Scientist: The target is the HicB-like antitoxin of toxin-antitoxin system domain-containing protein from Endozoicomonas.

Target sequence: MLFKIGIEPPEDRETAYGLIIPALCNGKYTTVSAADTFEDIVPMARDAALTIMEEMALDGELDLFTIAEKNRQDYRDDPEYDDFPEWAYVDIDLDSVKGRQKRINISLSDFLIARIDEKVRTDGHYRDRSDFLAKSAFQQLMETGQQSGL

Starting minibinder sequence: QSFAEGARGQIKKLVLSEEAQERAEEELADVFEAAEDVETEEELEEWFEDFRKALVEFLRRLR

Computed backbone of the complex, before any changes:
Amino acid sequence: MLFKIGIEPPEDRETAYGLIIPALCNGKYTTVSAADTFEDIVPMARDAALTIMEEMALDGELDLFTIAEKNRQDYRDDPEYDDFPEWAYVDIDLDSVKGRQKRINISLSDFLIARIDEKVRTDGHYRDRSDFLAKSAFQQLMETGQQSGL
Amino acid sequence: QSFAEGARGQIKKLVLSEEAQERAEEELADVFEAAEDVETEEELEEWFEDFRKALVEFLRRLR
């Protein structure tokens, strides 16, 4: 996915590049970074983006459609981003946050397996046993994330 | 203020050294103090704008 990155260049040798990713900023998440060198801009932006999208995924708040729409906006005339005179496009591989499927071995009771398979057969929201387990685990992790205030 | 604790959590992930984390608490102290006065969603959006600006400036100077 292409991301728009706002860049604040260094003013002197004591400052780094400032980085912001507006598509990944809202009233809950902040996606900012810094790069010591020009060559570090893309690696640092990619790392920040993936870190925040992983948190969004665990919280059940990763909306790739909304993120893609925000990446198409023009931020150059937005007063919030006046500090970022330079803008770049960075292509970021989202496989880690979309979740590559891995084959795993698990042990469940025969009774539980039968109940899952019946639910998959009767409920059109689940494609197979693996899909049921993935959605159920994600939902449970989302509930825990919502209650994890310190 | 649960949103302020979330913001501190994000700083801890961006800044790995304990020294840098302590500097962040000092340099962003005014921003976190202002979080106590946030009551509306509009004020929350403004707070996050201020937080992002302060955090970028801190990270740029962390060298």

Colleague: All structures and outcomes here are computed, not measured, and real binding may differ.

Scientist: The first candidate makes the binder swaps S2D in helix 1 and E43D and E49A in helix 3. S2 and E43 have no lasting target contact, while E49 rests against the target's like-charged E80. True or false: it is predicted to outperform the reference, our best design so far.

Colleague: False, the two are predicted to roughly tie, so the starting design remains the reference. D2 and D43 make no lasting contact either, and A49 still touches target E80. Removing the charge repulsion brings no evident gain here, suggesting that it costs little.

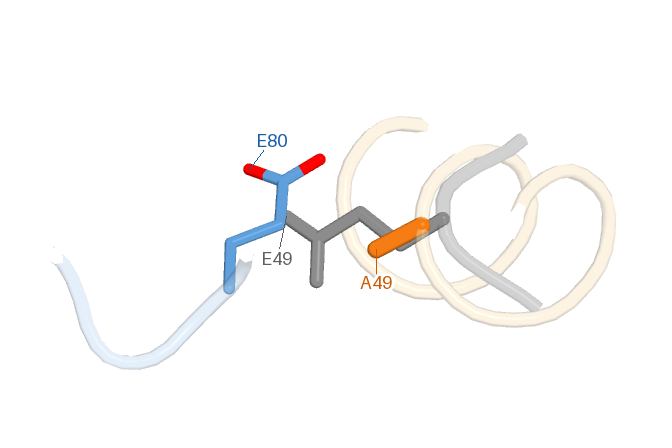
E49A beside target E80, with the old side chain in gray, the new one in orange and the target in blue. These views use one predicted model apiece and draw its polar contacts as dashes; some don't hold up in repeat predictions, and the text doesn't count them.

Scientist: Binder L59, in helix 3, lies against target strand residues V32 and S33. Would L59M be considered an affinity-maturing swap?

Colleague: Yes, it matures predicted affinity and becomes the reference. M59 touches the same residues, and binder L14 gains a contact with target I52. The longer, more flexible methionine may fit this strand in a way that lets helix 1 settle too.

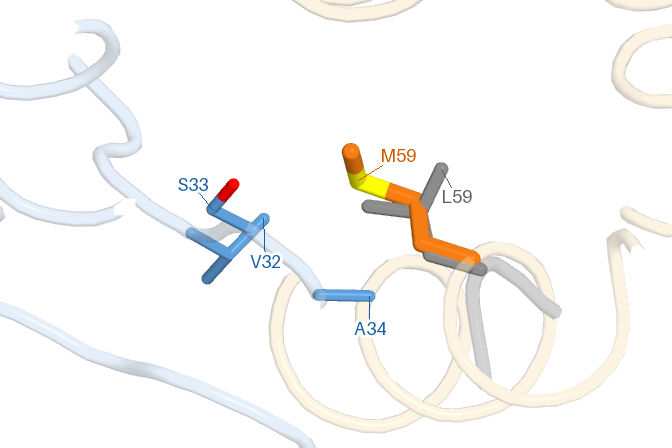
L59M with target V32, S33 and A34.

Scientist: Following M59G, at that same contact with target V32 and S33, how does the binder compare with the reference?

Colleague: It is predicted to bind far worse, so M59 stays. G59 only grazes target A16 and A34, and binder L14 loses target I52. Glycine has no side chain to cover the strand and tends to loosen helices, and either effect could contribute.

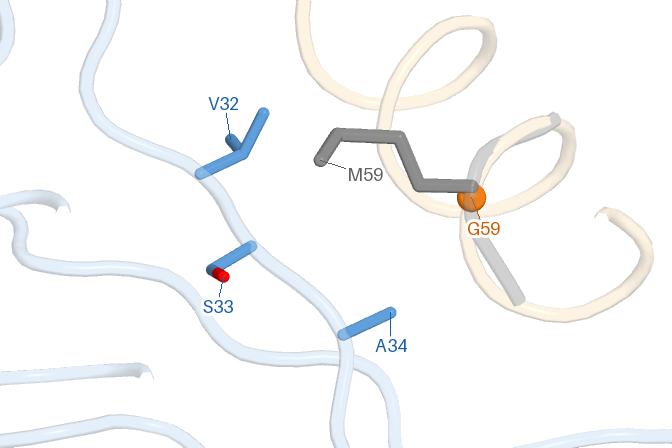
M59G with target V32, S33 and A34.

Scientist: R63, at the binder's tail, only brushes target D36 in the reference. Is R63Q bad news for binding?

Colleague: Neither good nor bad in the prediction, and R63 stays. Q63 brushes D36 just as lightly, so this terminal charge probably adds little.

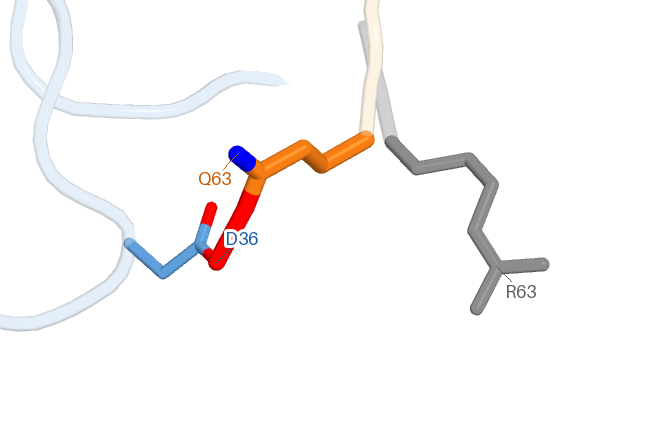
R63Q beside target D36.

Scientist: Take L14R, F51V and R52M together. Binder L14, in helix 1, touches target A48 and I52. In helix 3, F51 touches target T30, while R52 touches target C25 and T30, hydrogen-bonds to the N26 backbone and forms a salt bridge with E80. Is the effect on affinity enhancing, neutral or detrimental?

Colleague: Strongly detrimental, as modelled, and the reference stands. No reliable bound arrangement emerges, so the new contacts are unknown. A charge at a hydrophobic site, the loss of an aromatic ring and the loss of arginine's polar bonds could each hurt, but their effects cannot be separated.

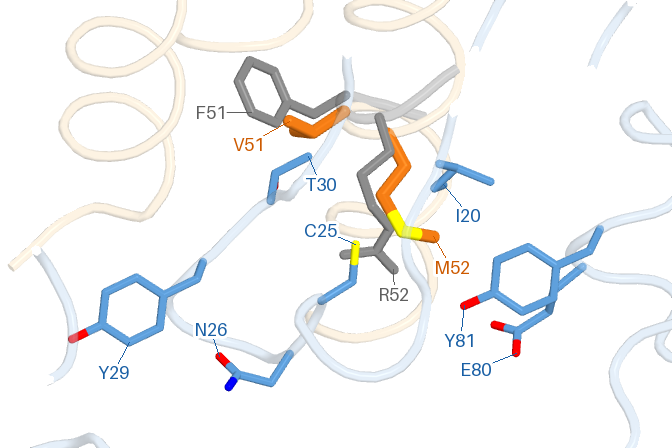
R52M and F51V with target residues including C25, N26, T30 and E80.

Scientist: L14I alone changes the binder leucine that meets A48 and I52 on the target's helix. True or false: this candidate would outperform the reference.

Colleague: False, it is expected to underperform, so L14 stays. I14 loses both contacts and only skims target T30. Isoleucine is similarly hydrophobic but branches closer to the backbone, which suggests that shape matters here.

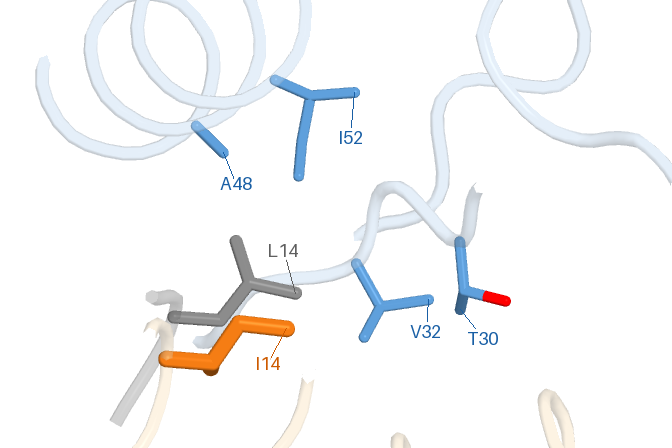
L14I with target T30, V32, A48 and I52.

Scientist: Now combine L14E, E49Y and R52M. Binder L14 meets target A48 and I52, binder E49 sits by target E80, and binder R52 engages target C25, N26, T30 and E80. Would this mature affinity?

Colleague: No, it sharply erodes predicted affinity and is dropped. The binder cannot be placed on the target with confidence. Both candidates that charge position 14 and remove R52 fare badly, casting suspicion on those changes without isolating either or clearing E49Y.

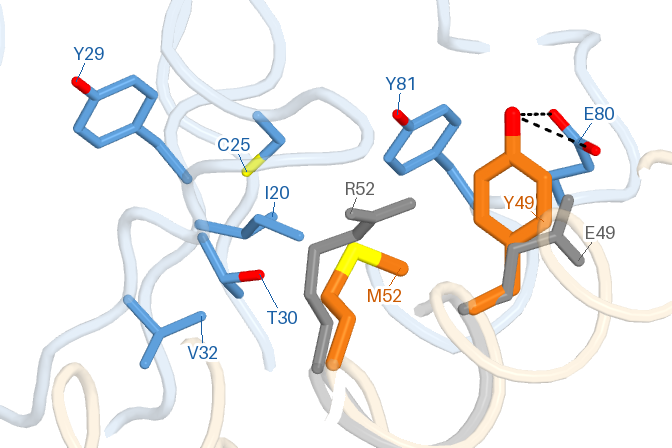
R52M and E49Y with target residues including C25, T30, E80 and Y81.

Scientist: Binder F48, in helix 3, leans on G27 in a target loop. Following F48Y, how does binding compare?

Colleague: It is predicted to be worse than the reference, so F48 stays. Y48 keeps the contact and adds a hydrogen bond to the G27 backbone, so the contacts don't explain the loss. Perhaps the bond fails to repay the cost of taking the hydroxyl out of water.

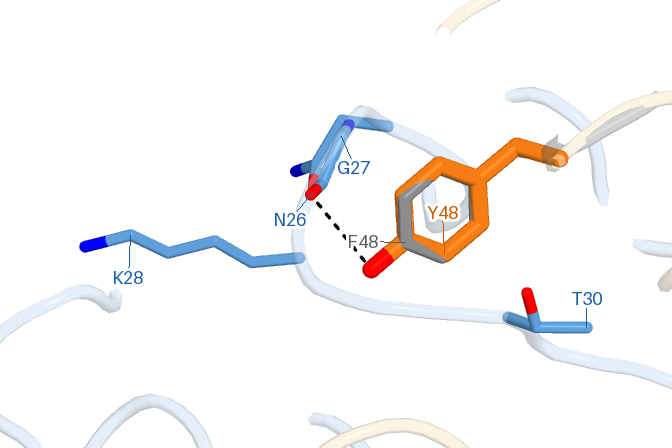
F48Y with target N26, G27, K28 and T30.

Scientist: Consider E49A, V56A and R60K in binder helix 3. E49 neighbors target E80, and V56 nestles against target G18, V32 and F84. R60 touches target G18, forms a salt bridge with E8 and hydrogen-bonds to the P9 and A16 backbones. Is this combination bad news?

Colleague: Yes, very bad news for predicted binding, and the reference holds. A49 still touches target E80, but A56 reaches only V32. K60 keeps the E8 salt bridge and the main-chain bond to A16, yet loses the side-chain bonds to P9 and A16. Thinner packing and the loss of arginine's branched hydrogen-bonding tip may both contribute.

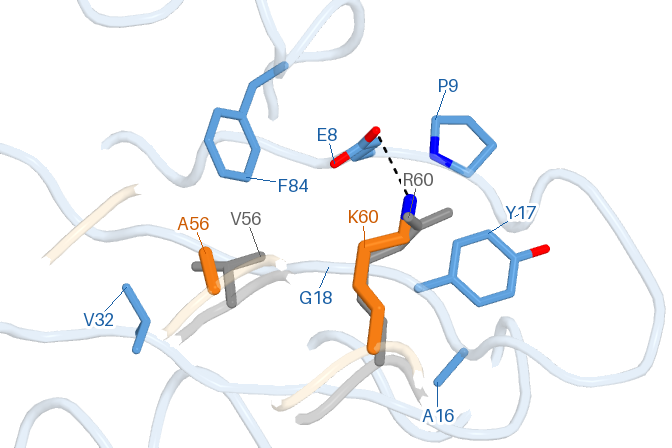
R60K and V56A with target residues including E8, P9, A16, G18, V32 and F84.

Scientist: Binder K13, in helix 1, touches target E55, R60 holds the target's E8, P9, A16 and G18, and R63 grazes target D36. How would you classify K13M, R60E and R63G together: enhancing, neutral or detrimental?

Colleague: Detrimental to predicted affinity by a wide margin, so none is kept. There is no trustworthy pose from which to read contacts. R60E would put a negative charge near target E8, a plausible cause, though the other swaps may share the blame.

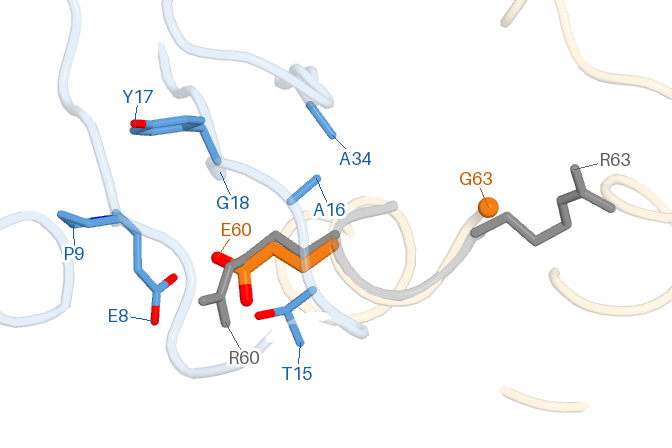
R60E and R63G, with the candidate laid onto the earlier design's pose, near target E8, P9, T15, A16 and G18.

Scientist: Next come K13L, L16K and E49A. Binder K13 touches target E55, binder loop residue L16 has no stable target contact, and binder E49 adjoins target E80. True or false: this candidate would outperform the reference.

Colleague: True, it is predicted to outperform it, and all three swaps enter the reference. L13 lies against target E55, K16 forms a salt bridge with target D47, and A49 touches target E80 without the repulsion. The new bridge and a nonpolar side chain on the target's helix may both help. No swap is isolated, although the earlier tie involving E49A makes it a less likely driver.

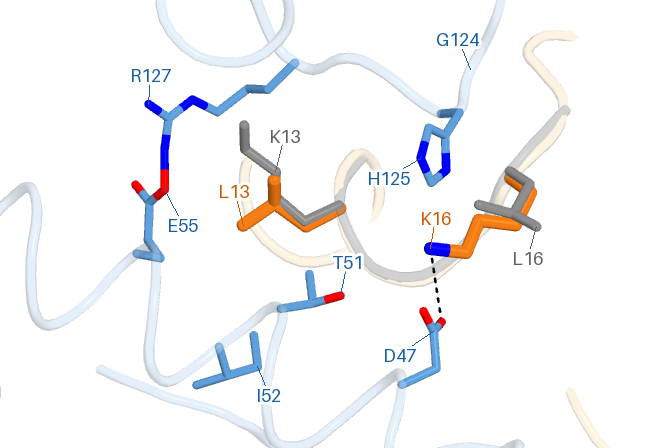
K13L and L16K, with the earlier binder laid onto the candidate's pose, near target D47, T51, I52 and E55.

Scientist: Binder L13 now touches target E55. E18, in binder helix 2, has no lasting target contact, and K53, in helix 3, just reaches target E80 and D83. Would L13K, E18I and K53R together be affinity-maturing?

Colleague: No, computed affinity erodes greatly, and the reference stays. The bound position is too uncertain to describe. Restoring lysine at 13 may undo useful packing, but earlier designs dock with that lysine, so the contacts leave the size of the drop unexplained.

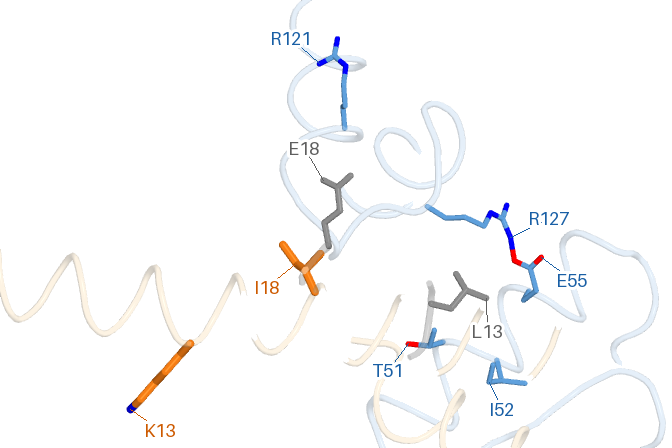
L13K and E18I, with the candidate laid onto the earlier design's pose, near target T51, I52, E55, R121 and R127.

Scientist: Q1, at the binder's N-terminus, makes no persistent contact with the target. Following Q1S, how does the binder compare?

Colleague: It is expected to bind comparably, and Q1 stays. S1 finds no steady partner either, as fits a position outside the interface.

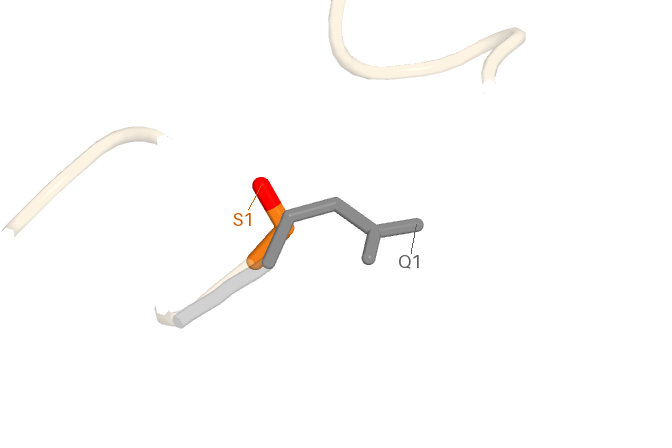
Q1S, with no target residue close enough to draw.

Scientist: Is L13Y bad news, given that this binder leucine rests on E55 of the target's helix?

Colleague: Yes, it is bad news for modelled binding, so L13 stays. Y13 touches target T51 and E55 and hydrogen-bonds to E55, which doesn't account for the decline. The bulky, rigid ring may simply fit less comfortably than leucine.

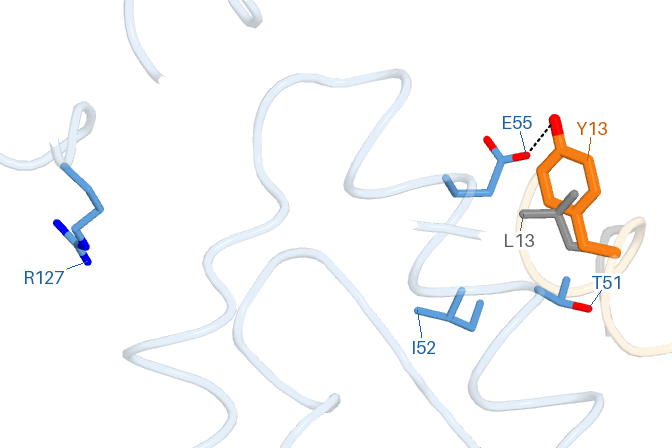
L13Y with target T51, I52, E55 and R127.

Scientist: Binder L44, in helix 3, makes only glancing contact with target G27. Classify L44Q: enhancing, neutral or detrimental?

Colleague: Enhancing, by prediction, and it becomes the reference. Q44 hydrogen-bonds to the target's G27 backbone. Binder F48 now touches target Y29, and binder R52 bonds to the Y29 backbone while giving up its contact with T30. Glutamine's amide offers a bond leucine cannot make, and may seat the helix better along this loop.

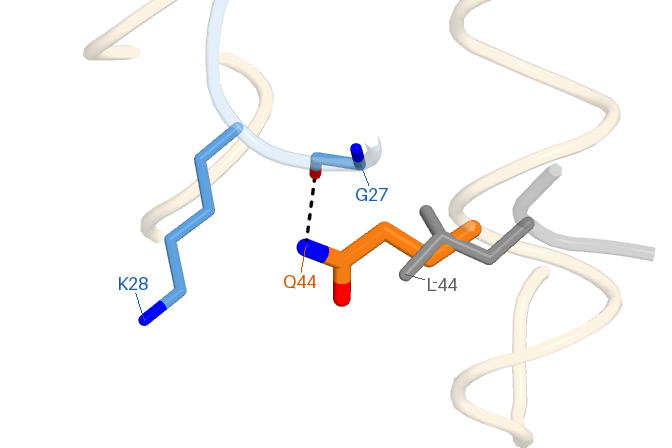
L44Q with target G27 and K28.

Scientist: Take F48L, M59L and R60K in binder helix 3. F48 covers target G27, K28 and Y29, M59 covers target V32 and S33, and R60 engages target E8, P9, A16 and G18. True or false: this candidate would outperform the reference.

Colleague: False, it is predicted to underperform and is set aside. L48 reaches only target G27, while L59 keeps V32 and S33. K60 retains the E8 salt bridge and spreads over target T15 through G18, but loses the side-chain bonds to P9 and A16. Elsewhere, binder Q10 loses its bond to target K28 and its packing against T30, binder L13 shifts from target T51 to I52, and binder R52 picks up T30. Each swap could contribute, and M59L reverses an earlier gain.

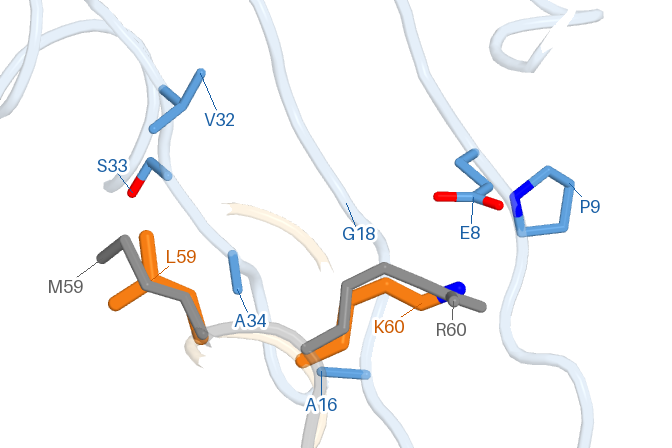
R60K and M59L with target residues including E8, P9, A16, V32 and S33.

Scientist: Binder A49, in helix 3, touches target E80. Would A49K count as affinity-maturing?

Colleague: No, predicted affinity stays about flat, and A49 remains. K49 keeps the contact and adds a salt bridge with E80. Water may screen this pairing, which would also fit the tie when E49A first appears.

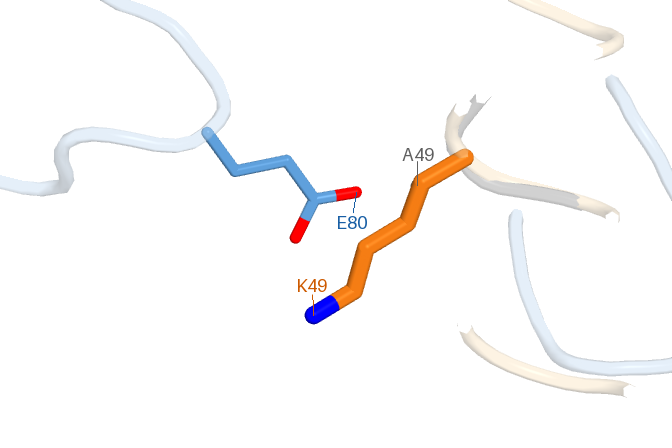
A49K beside target E80.

Scientist: Which design comes out best overall?

Colleague: The one carrying K13L, L16K, L44Q, E49A and L59M. It is predicted to bind far better than the start, with a confidently modelled interface.

Final sequence: QSFAEGARGQIKLLVKSEEAQERAEEELADVFEAAEDVETEEEQEEWFADFRKALVEFMRRLR

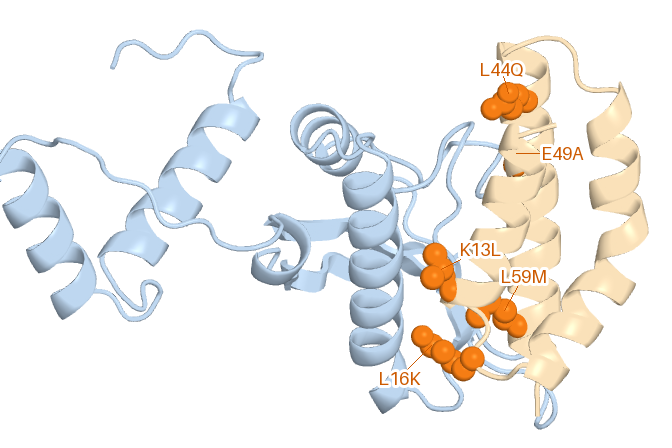
The whole final complex, with the target in pale blue, the binder in pale orange and the side chains that differ from the start as orange spheres.

Scientist: What does this target want from a binder?

Colleague: The predictions favor a helix 3 that combines hydrophobic packing with hydrogen bonds to the target's backbone. Binder L55, V56 and M59 cover the patch around target V32, with methionine preferred at 59. Binder Q44, F48, F51 and R52 line the target loop from C25 to T30, joined by Q10 from helix 1. R52 also pairs with target E80, while R60 pairs with target E8 and bonds to the P9 and A16 backbones. Both arginines look worth keeping, though they change only alongside other swaps.

Against the target's helix, the predictions favor leucines at binder positions 13 and 14, accompanied by a lysine at 16 that reaches target D47. They disfavor glycine at 59, isoleucine at 14 and tyrosine at 13 or 48, as well as the combinations that charge 14 or shrink 56. The binder's ends and the charge at 49 seem to matter little. An added polar bond is not enough by itself: the predictions reward one at 44, where leucine hardly reaches the target, but prefer the existing nonpolar side chains at 13 and 48.